# Residue replacements in a nanobody against a homeobox protein

The target was a homeobox domain-containing protein from Acanthoscelides obtectus.

Target sequence: MVLIYVSAPKTSNRRSRKPGLDRKPRQAYSAKQLERLETEFKLDKYLSVSKRMELSKALNLTEVQIKTWFQNRRTKWKKQLTTRLIQ

Starting nanobody, numbered sequentially along the chain: DVQLVESGGGLVQAGGSLGLSCAASGTNFSNNAAGWYRQAPGKQREMVATSVDVDLILYADSAKGRFTISRDNAKNTVYLQMNSLKPEDTAVYYCNYVELIDEDNIAQYWGQGTQVTVSS

Structure prediction before any mutation:
């Protein structure tokens, strides 16, 4: 039996947002936007300021949208990886 | 090609301390989880500690409170500080890097291992 202790992640964030809540609460991105964002995420989980500005212009998204997408994507990535490691 | 090189193993008396390090090449270290496993003679390899990201760390019960994992992404290096060592910590310690391939699959990379021996 492998006994694993997981440090509690800092997850006391309040993420209650209300745009379009009656449906799925996700920002709708085009397929091309998502493809580019996922490609950049595979290259670097954390954006430099210059890369964030580049993506903002290239994808016609605000820098805030891109920053938020990466924050959410990192949370998903950590959960996926932890699930496989503990399994 | 990913290569992992462990160092810092050796012989230490019970109650002592030892620091391990593992340098990686051939991968973007900041994009991967990194950690330490150990294997004692006649036993299965077991996780000791894994740094999934800088803010998410997993410890085995046997390591919690005594061992500390840390990482230096600029040097592509993961560390394990081991304090209050016990003879049962005697094992070959392996550096481990883990890449998420897709939603369900990971790839794991291993070093050659470094021997830690704790005498009573």

Nothing was measured in a laboratory, so every structure and outcome here is a computed prediction.

Mutant 1. As a result of L100M, predicted affinity toward the target was neither gained nor lost. L100 in the nanobody's CDR3 lay against W77, Q80 and L81 on a target helix, and methionine reached the same residues. Both side chains are nonpolar and similar in size, which probably made them interchangeable here. The starting design remained the current lead.

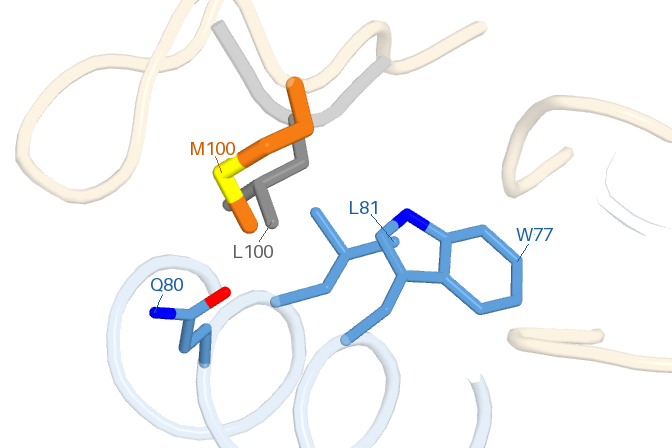
L100M beside target W77, Q80 and L81, with the old side chain in gray, the new one in orange and target residues in blue. Only one of the repeated predictions is pictured each time, with dashes for its possible hydrogen bonds; the text counts only contacts that most of the models share.

Mutant 2. Following V54F, Y59I and E103D, predicted binding to the target was enhanced. In CDR2, V54 had made no consistent contact, and F54 only grazed target S7. Position 59 stayed at the margin, brushing target V2 and L3 instead of L3 and I4. In CDR3, the backbone of E103 had hydrogen-bonded to target R84, whereas the shorter D103 bonded to target Q80. Nanobody A33 lost its contact with target L81. These modest shifts did not clearly explain the gain, and no single replacement could be credited. All three entered the current lead.

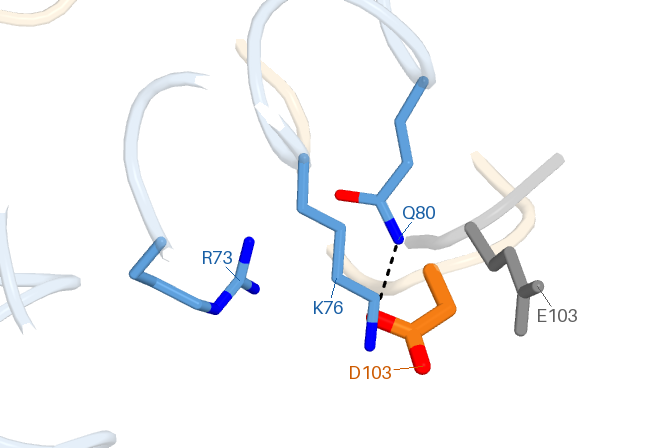
E103D with target R73, K76 and Q80.

Mutant 3. The F54Q, L100I and I101L replacements greatly reduced predicted affinity for the target. In the current lead, L100 rested on target W77, Q80 and L81, while F54 and I101 lightly touched target S7 and K42, respectively. The mutant could not be placed reliably on the target, so its contacts were unknown. Losing an aromatic ring or altering the branching of the CDR3 side chains could each have mattered. None of the three was kept.

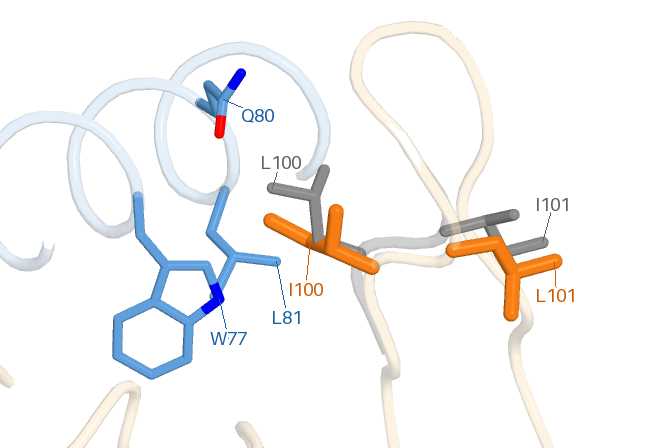
L100I and I101L near target W77, Q80 and L81.

Mutant 4. As a result of S30G, F54P and I59Y, much of the predicted affinity was lost. S30 in CDR1 had no stable target contact, and F54 and I59 had only faint ones, so the old contacts gave little warning. No dependable model of the new complex emerged. Glycine loosens a backbone and proline constrains it, so the loops may have changed shape, though the return to tyrosine at 59 could also have contributed. The current lead was retained.

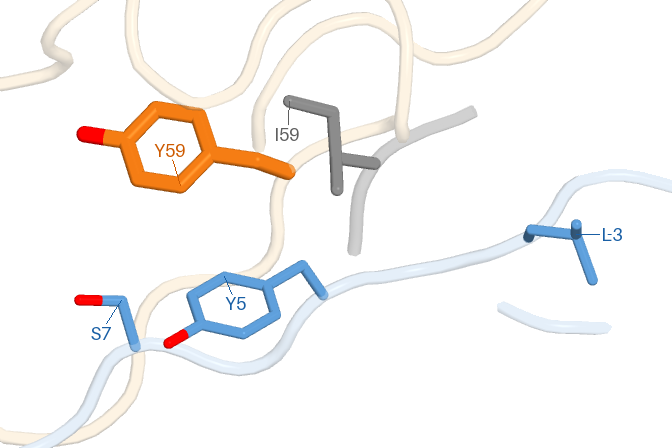
I59Y with target L3, Y5 and S7.

Mutant 5. Following L58Q, predicted binding was reduced. L58 in CDR2 had packed against T82 and L85 of the target helix, but glutamine kept only a slight touch on T82. Elsewhere, nanobody A33 gained contact with target L85, and nanobody D104 lost its salt bridge to target R84. A polar amide was probably a poor substitute for leucine on this largely nonpolar surface, and leucine stayed.

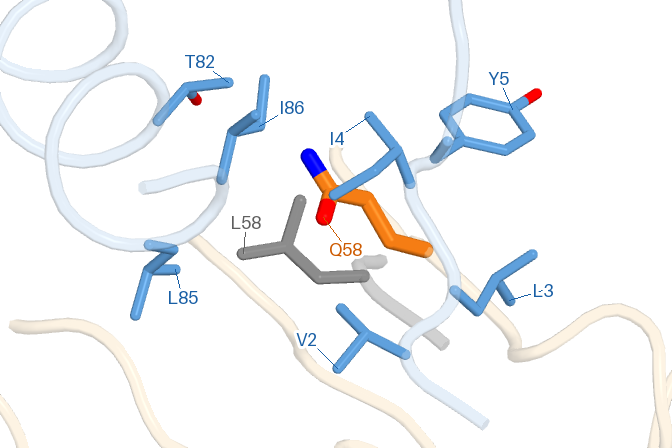
L58Q among target V2, L3, I4, Y5, T82, L85 and I86.

Mutant 6. The D53P replacement enhanced predicted affinity for the target. D53 in CDR2 had hydrogen-bonded to target Y46, packed on W77 and K78, and formed a salt bridge with K78. Proline kept only the W77 contact, and its neighbors rearranged. Nanobody V52 moved from target K78 to W77, F54 settled against target K45, and D55 lost its own salt bridge to K78. Nanobody N31 exchanged a hydrogen bond to the backbone of target L43 for one to D44. Proline may have held the loop in a shape that fitted well enough to outweigh the lost charge pairs. This mutant became the current lead.

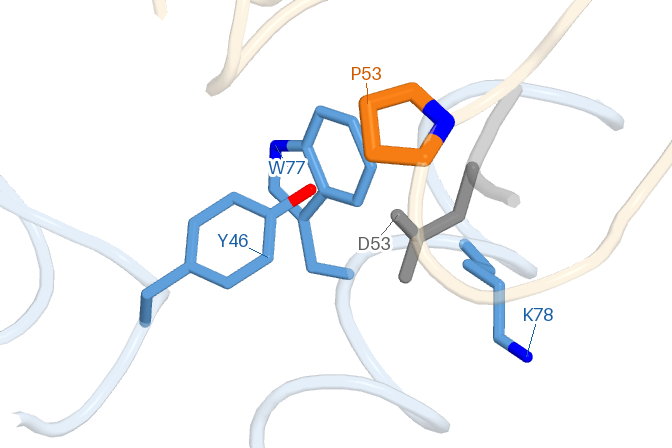
D53P with target Y46, W77 and K78.

Mutant 7. As a result of S30R, predicted affinity toward the target was gained. S30 had by then been hydrogen-bonding through its backbone to target Y46. Arginine instead packed against Y46 and formed a salt bridge with D44 in the same target loop, while nanobody I106 lost contact with target L85. A long, positively charged side chain seemed well suited to an acidic residue lying close to an aromatic ring. R30 was carried into the current lead.

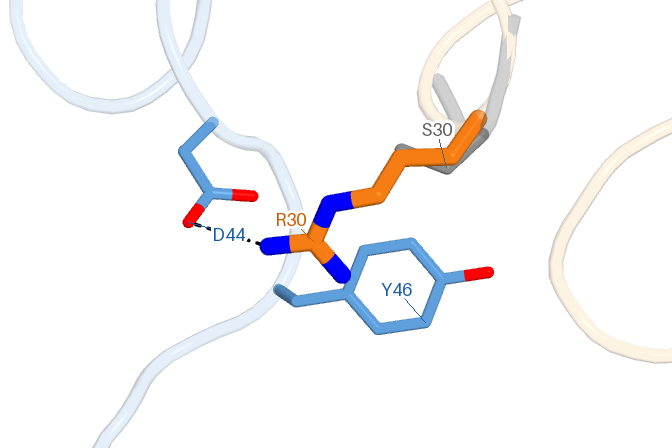
S30R with target D44 and Y46.

Mutant 8. Following D104G, predicted binding was essentially unaltered. D104 in CDR3 had held target R84 through both a salt bridge and a backbone hydrogen bond. Glycine, lacking a side chain, kept only the backbone bond. The charge pair therefore appeared to add little, as is common for salt bridges exposed to water. The current lead kept D104.

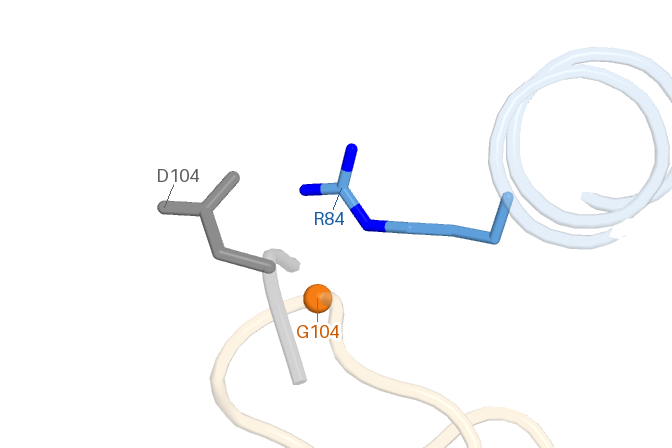
D104G beside target R84.

Mutant 9. The L58I replacement was about neutral with respect to predicted affinity. In the current lead, L58 now lay against I4 in the target's N-terminal strand. Isoleucine preserved that contact and added target V2. Set beside the glutamine result, this suggested that nonpolar character mattered more here than exact branching. Leucine was retained.

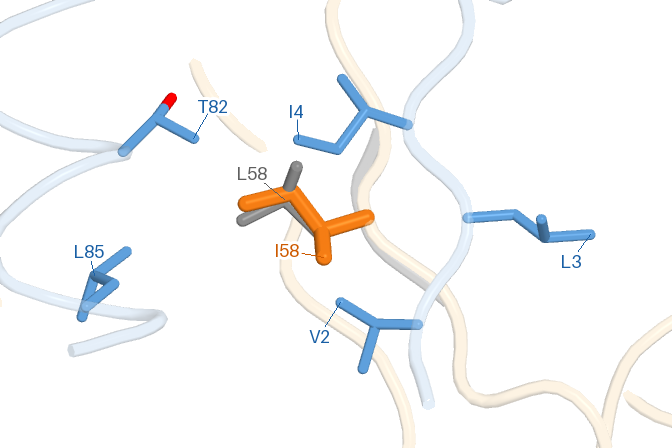
L58I among target V2, L3, I4, T82 and L85.

Mutant 10. As a result of I57V, predicted affinity was neither gained nor lost. I57 in CDR2 packed against target Y5 and paired with it through a hydrogen bond between their backbones. Valine did both as well. Both residues are beta-branched and suit a strand, so the extra carbon of isoleucine was apparently dispensable. The current lead did not change.

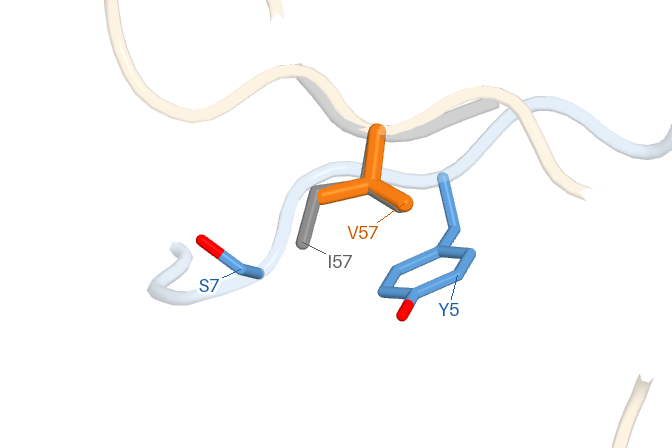
I57V with target Y5 and S7.

Mutant 11. Following P53K, L58V and I59T, predicted binding was sharply reduced. P53 had rested on target W77 and L58 on target I4, while I59 packed on target Y5 and paired with the backbone of L3. The mutant's position on the target was too uncertain to assign contacts. Lysine freed the backbone and added positive charge near a basic helix, and valine and threonine offered less nonpolar surface to the target strand. Any of these could have been responsible, and all were discarded.

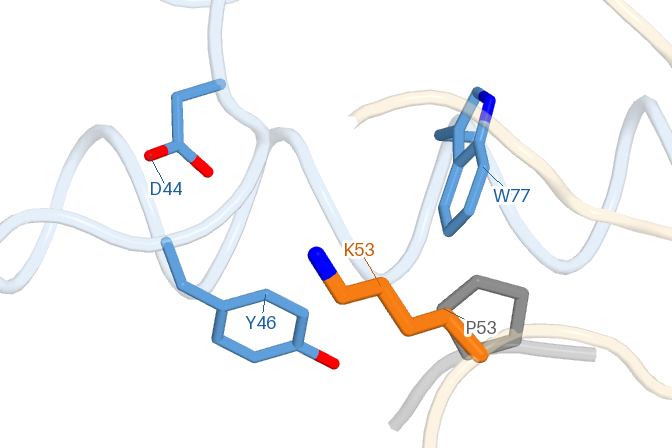
P53K with target D44, Y46 and W77.

Mutant 12. The F54V replacement greatly reduced predicted affinity for the target. In the current lead, F54 sat among target K45, Y46, R74, W77 and K78, and its backbone hydrogen-bonded to K78. Valine reached only Y46. Nanobody R30 also lost its packing on Y46, although L58 gained contact with target L85. The phenyl ring evidently filled a pocket lined by aromatic rings and the long aliphatic stems of basic residues, which valine was too small to span. F54 stayed.

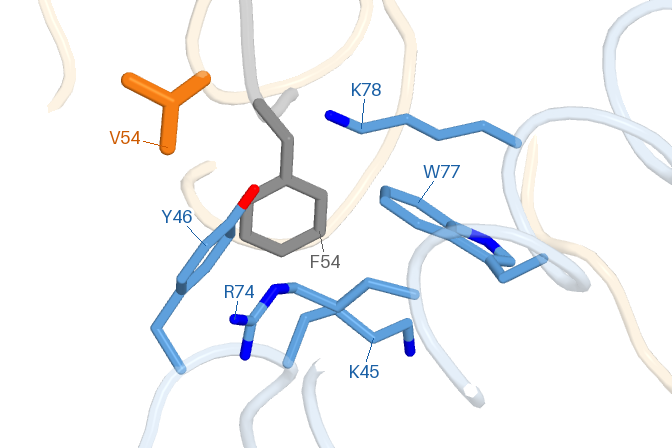
F54V among target K45, Y46, R74, W77 and K78.

Mutant 13. As a result of P53Y, a large share of the predicted affinity was lost. P53 had packed against target W77, but the tyrosine mutant yielded no trustworthy arrangement to compare. Aspartate had supported a modelled complex at this position, so proline was not the only workable residue. A bulky ring may have crowded the site or disturbed neighboring F54. The current lead kept proline.

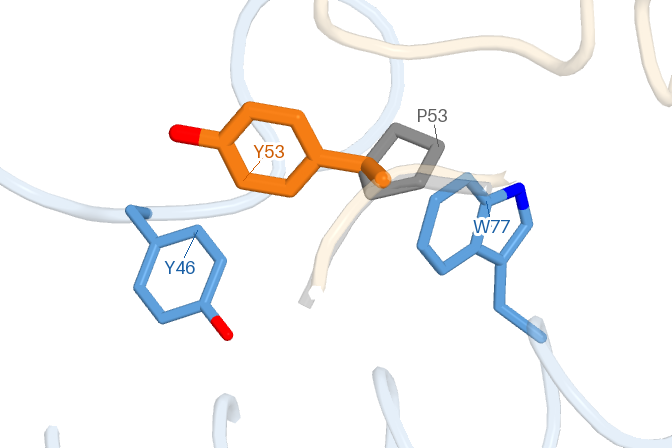
P53Y with target Y46 and W77.

Mutant 14. Following F54Q, predicted binding was strongly reduced. Glutamine packed on target Y46 and bonded to it through the backbone, but gave up phenylalanine's contacts with target K45, R74, W77 and K78. Nanobody R30 again lost its packing on Y46. New hydrogen bonds, from nanobody N31 to the backbone of target L43 and from the P53 backbone to target Y46, did not compensate. Glutamine is longer than valine yet fared poorly too, suggesting that the pocket needed a broad nonpolar face. The replacement was dropped.

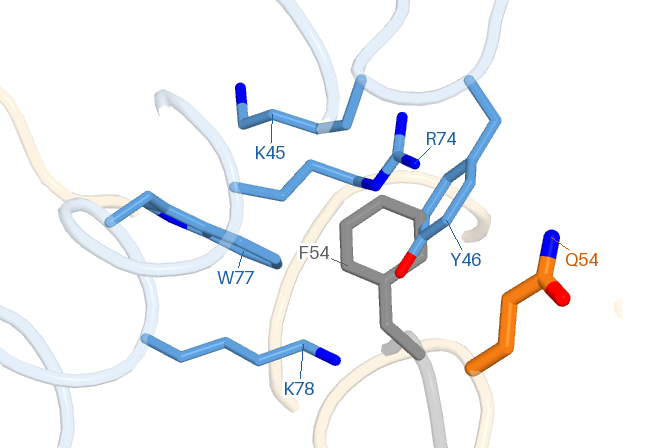
F54Q among target K45, Y46, R74, W77 and K78.

Mutant 15. The I106L replacement had little effect on predicted affinity. I106 in CDR3 packed against target R84, and leucine touched both R84 and L85. Meanwhile, nanobody D103 traded its hydrogen bond to target Q80 for a salt bridge with R73. Either isomer seemed able to cover the stem of R84, and the added contacts brought no clear benefit. The current lead was unchanged.

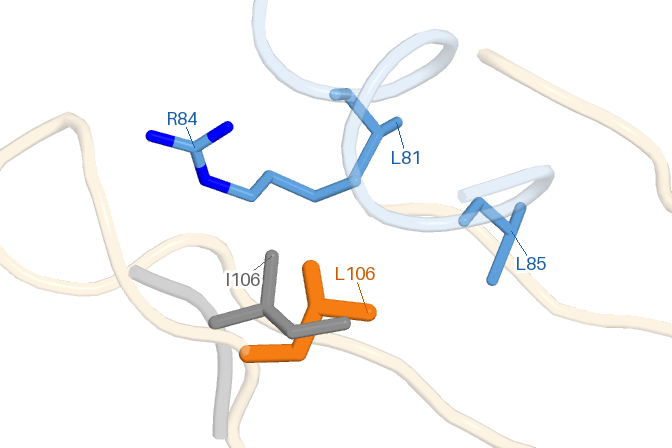
I106L with target L81, R84 and L85.

Mutant 16. As a result of N31D, predicted affinity fell steeply. N31 in CDR1 had packed on target D44 and K45 and hydrogen-bonded to the K45 backbone. Aspartate still packed on K45, formed a salt bridge with it and made a backbone hydrogen bond to target W77. However, nanobody N28 lost its bond to the backbone of target L43, and V52 and P53 left target W77. Nanobody P53 met target L81 instead, and T50 and L58 met L85. Aspartate lacks asparagine's side-chain hydrogen-bond donor and may have been repelled by target D44, shifting the whole fit. N31 was retained.

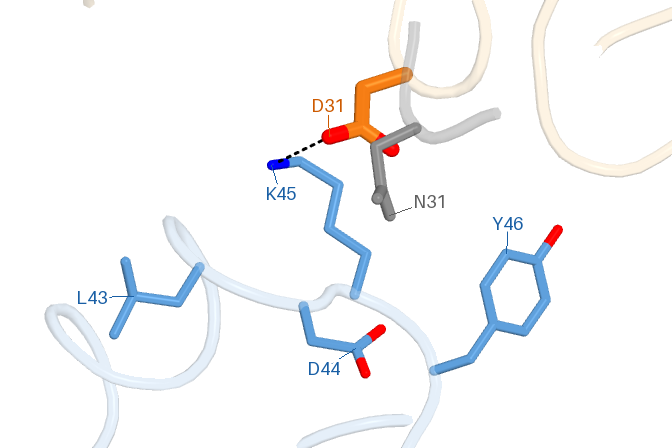
N31D with target L43, D44, K45 and Y46.

Mutant 17. Following T50N, D103F and I106Q, predicted binding was reduced. T50 in CDR2 had only skimmed target L85, whereas asparagine packed against it. D103 had bonded to and packed on target Q80, but phenylalanine lay against target E38 and K76, with a backbone bond to R73. Q106 kept the contact with target R84. Nanobody N28 and N31 gained hydrogen bonds to the target's K42 to K45 stretch, while V98 lost target L85 and D104 lost its salt bridge to R84. A displaced CDR3 may have been the cost, but the replacements could not be separated, and none was adopted.

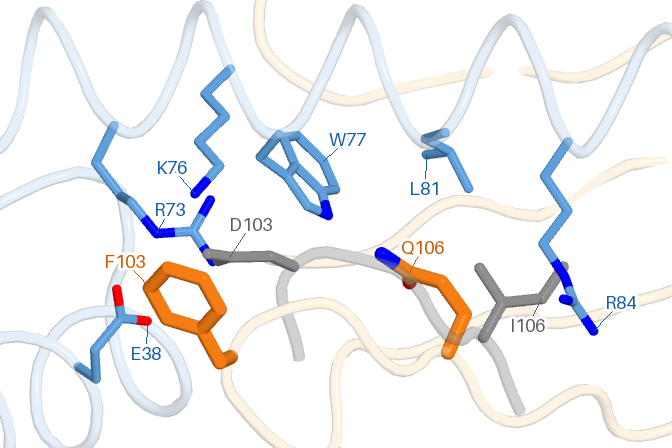
D103F and I106Q with target E38, R73, K76, W77, L81 and R84, the old nanobody overlaid on the new pose.

Mutant 18. The R30Y, F54L and D103L replacements greatly reduced predicted affinity for the target. They removed the arginine that paired with target D44, the ring in the pocket around target Y46 and W77, and the aspartate that bonded to target Q80. No credible binding geometry was obtained. The loss was consistent with the earlier single replacements at 30 and 54, although leucine at 54 was never tested alone. The current lead stood.

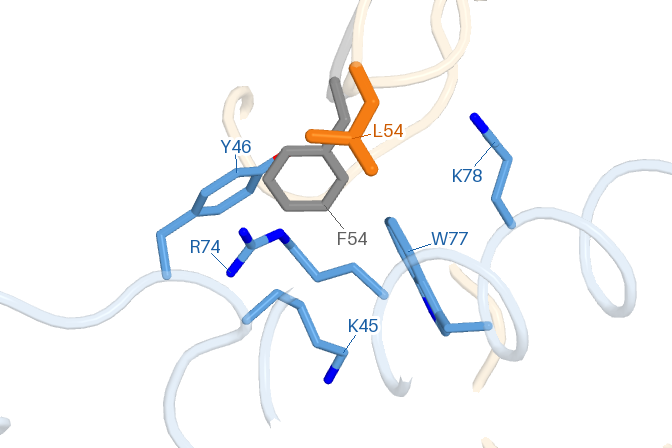
F54L among target K45, Y46, R74, W77 and K78.

The best design overall was mutant 7, carrying S30R, D53P, V54F, Y59I and E103D. Its interface was modelled with confidence, and it was predicted to bind far better than the starting nanobody.

Final sequence: DVQLVESGGGLVQAGGSLGLSCAASGTNFRNNAAGWYRQAPGKQREMVATSVPFDLILIADSAKGRFTISRDNAKNTVYLQMNSLKPEDTAVYYCNYVELIDDDNIAQYWGQGTQVTVSS

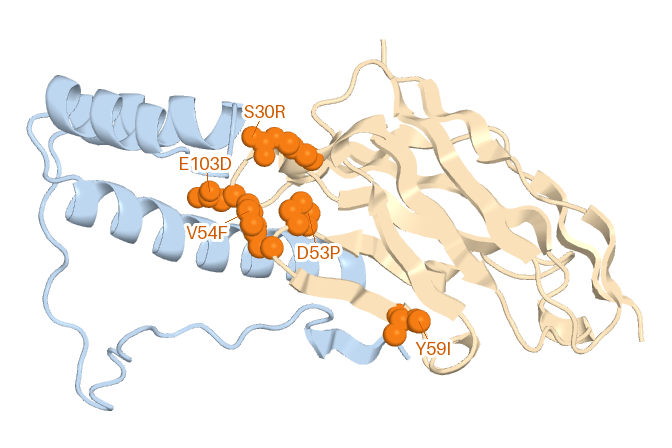
The whole final complex, with the target in pale blue, the nanobody in pale orange and side chains that differ from the start as orange spheres.

Against this target, the predictions favored a CDR2 anchored by phenylalanine at 54, in the pocket formed by target K45, Y46, R74, W77 and K78, with proline at 53 against W77. In CDR1, they favored arginine at 30 for target D44 and Y46, and neutral asparagine at 31 for the backbone of the same loop. Nanobody I57, I59 and framework D61 paired with the backbone of the target's N-terminal strand, and nonpolar side chains suited this stretch: isoleucine or valine at 57, and leucine or isoleucine at 58.

CDR3 covered the target helix from W77 to L85 and tolerated several single replacements, accepting leucine or methionine at 100, aspartate or glycine at 104, and isoleucine or leucine at 106. The predictions argued against a small or polar residue at 54, tyrosine at 53, a negative charge at 31 and glutamine at 58. They also gave no reason to pursue salt bridges at the expense of the fit around target Y46 and W77.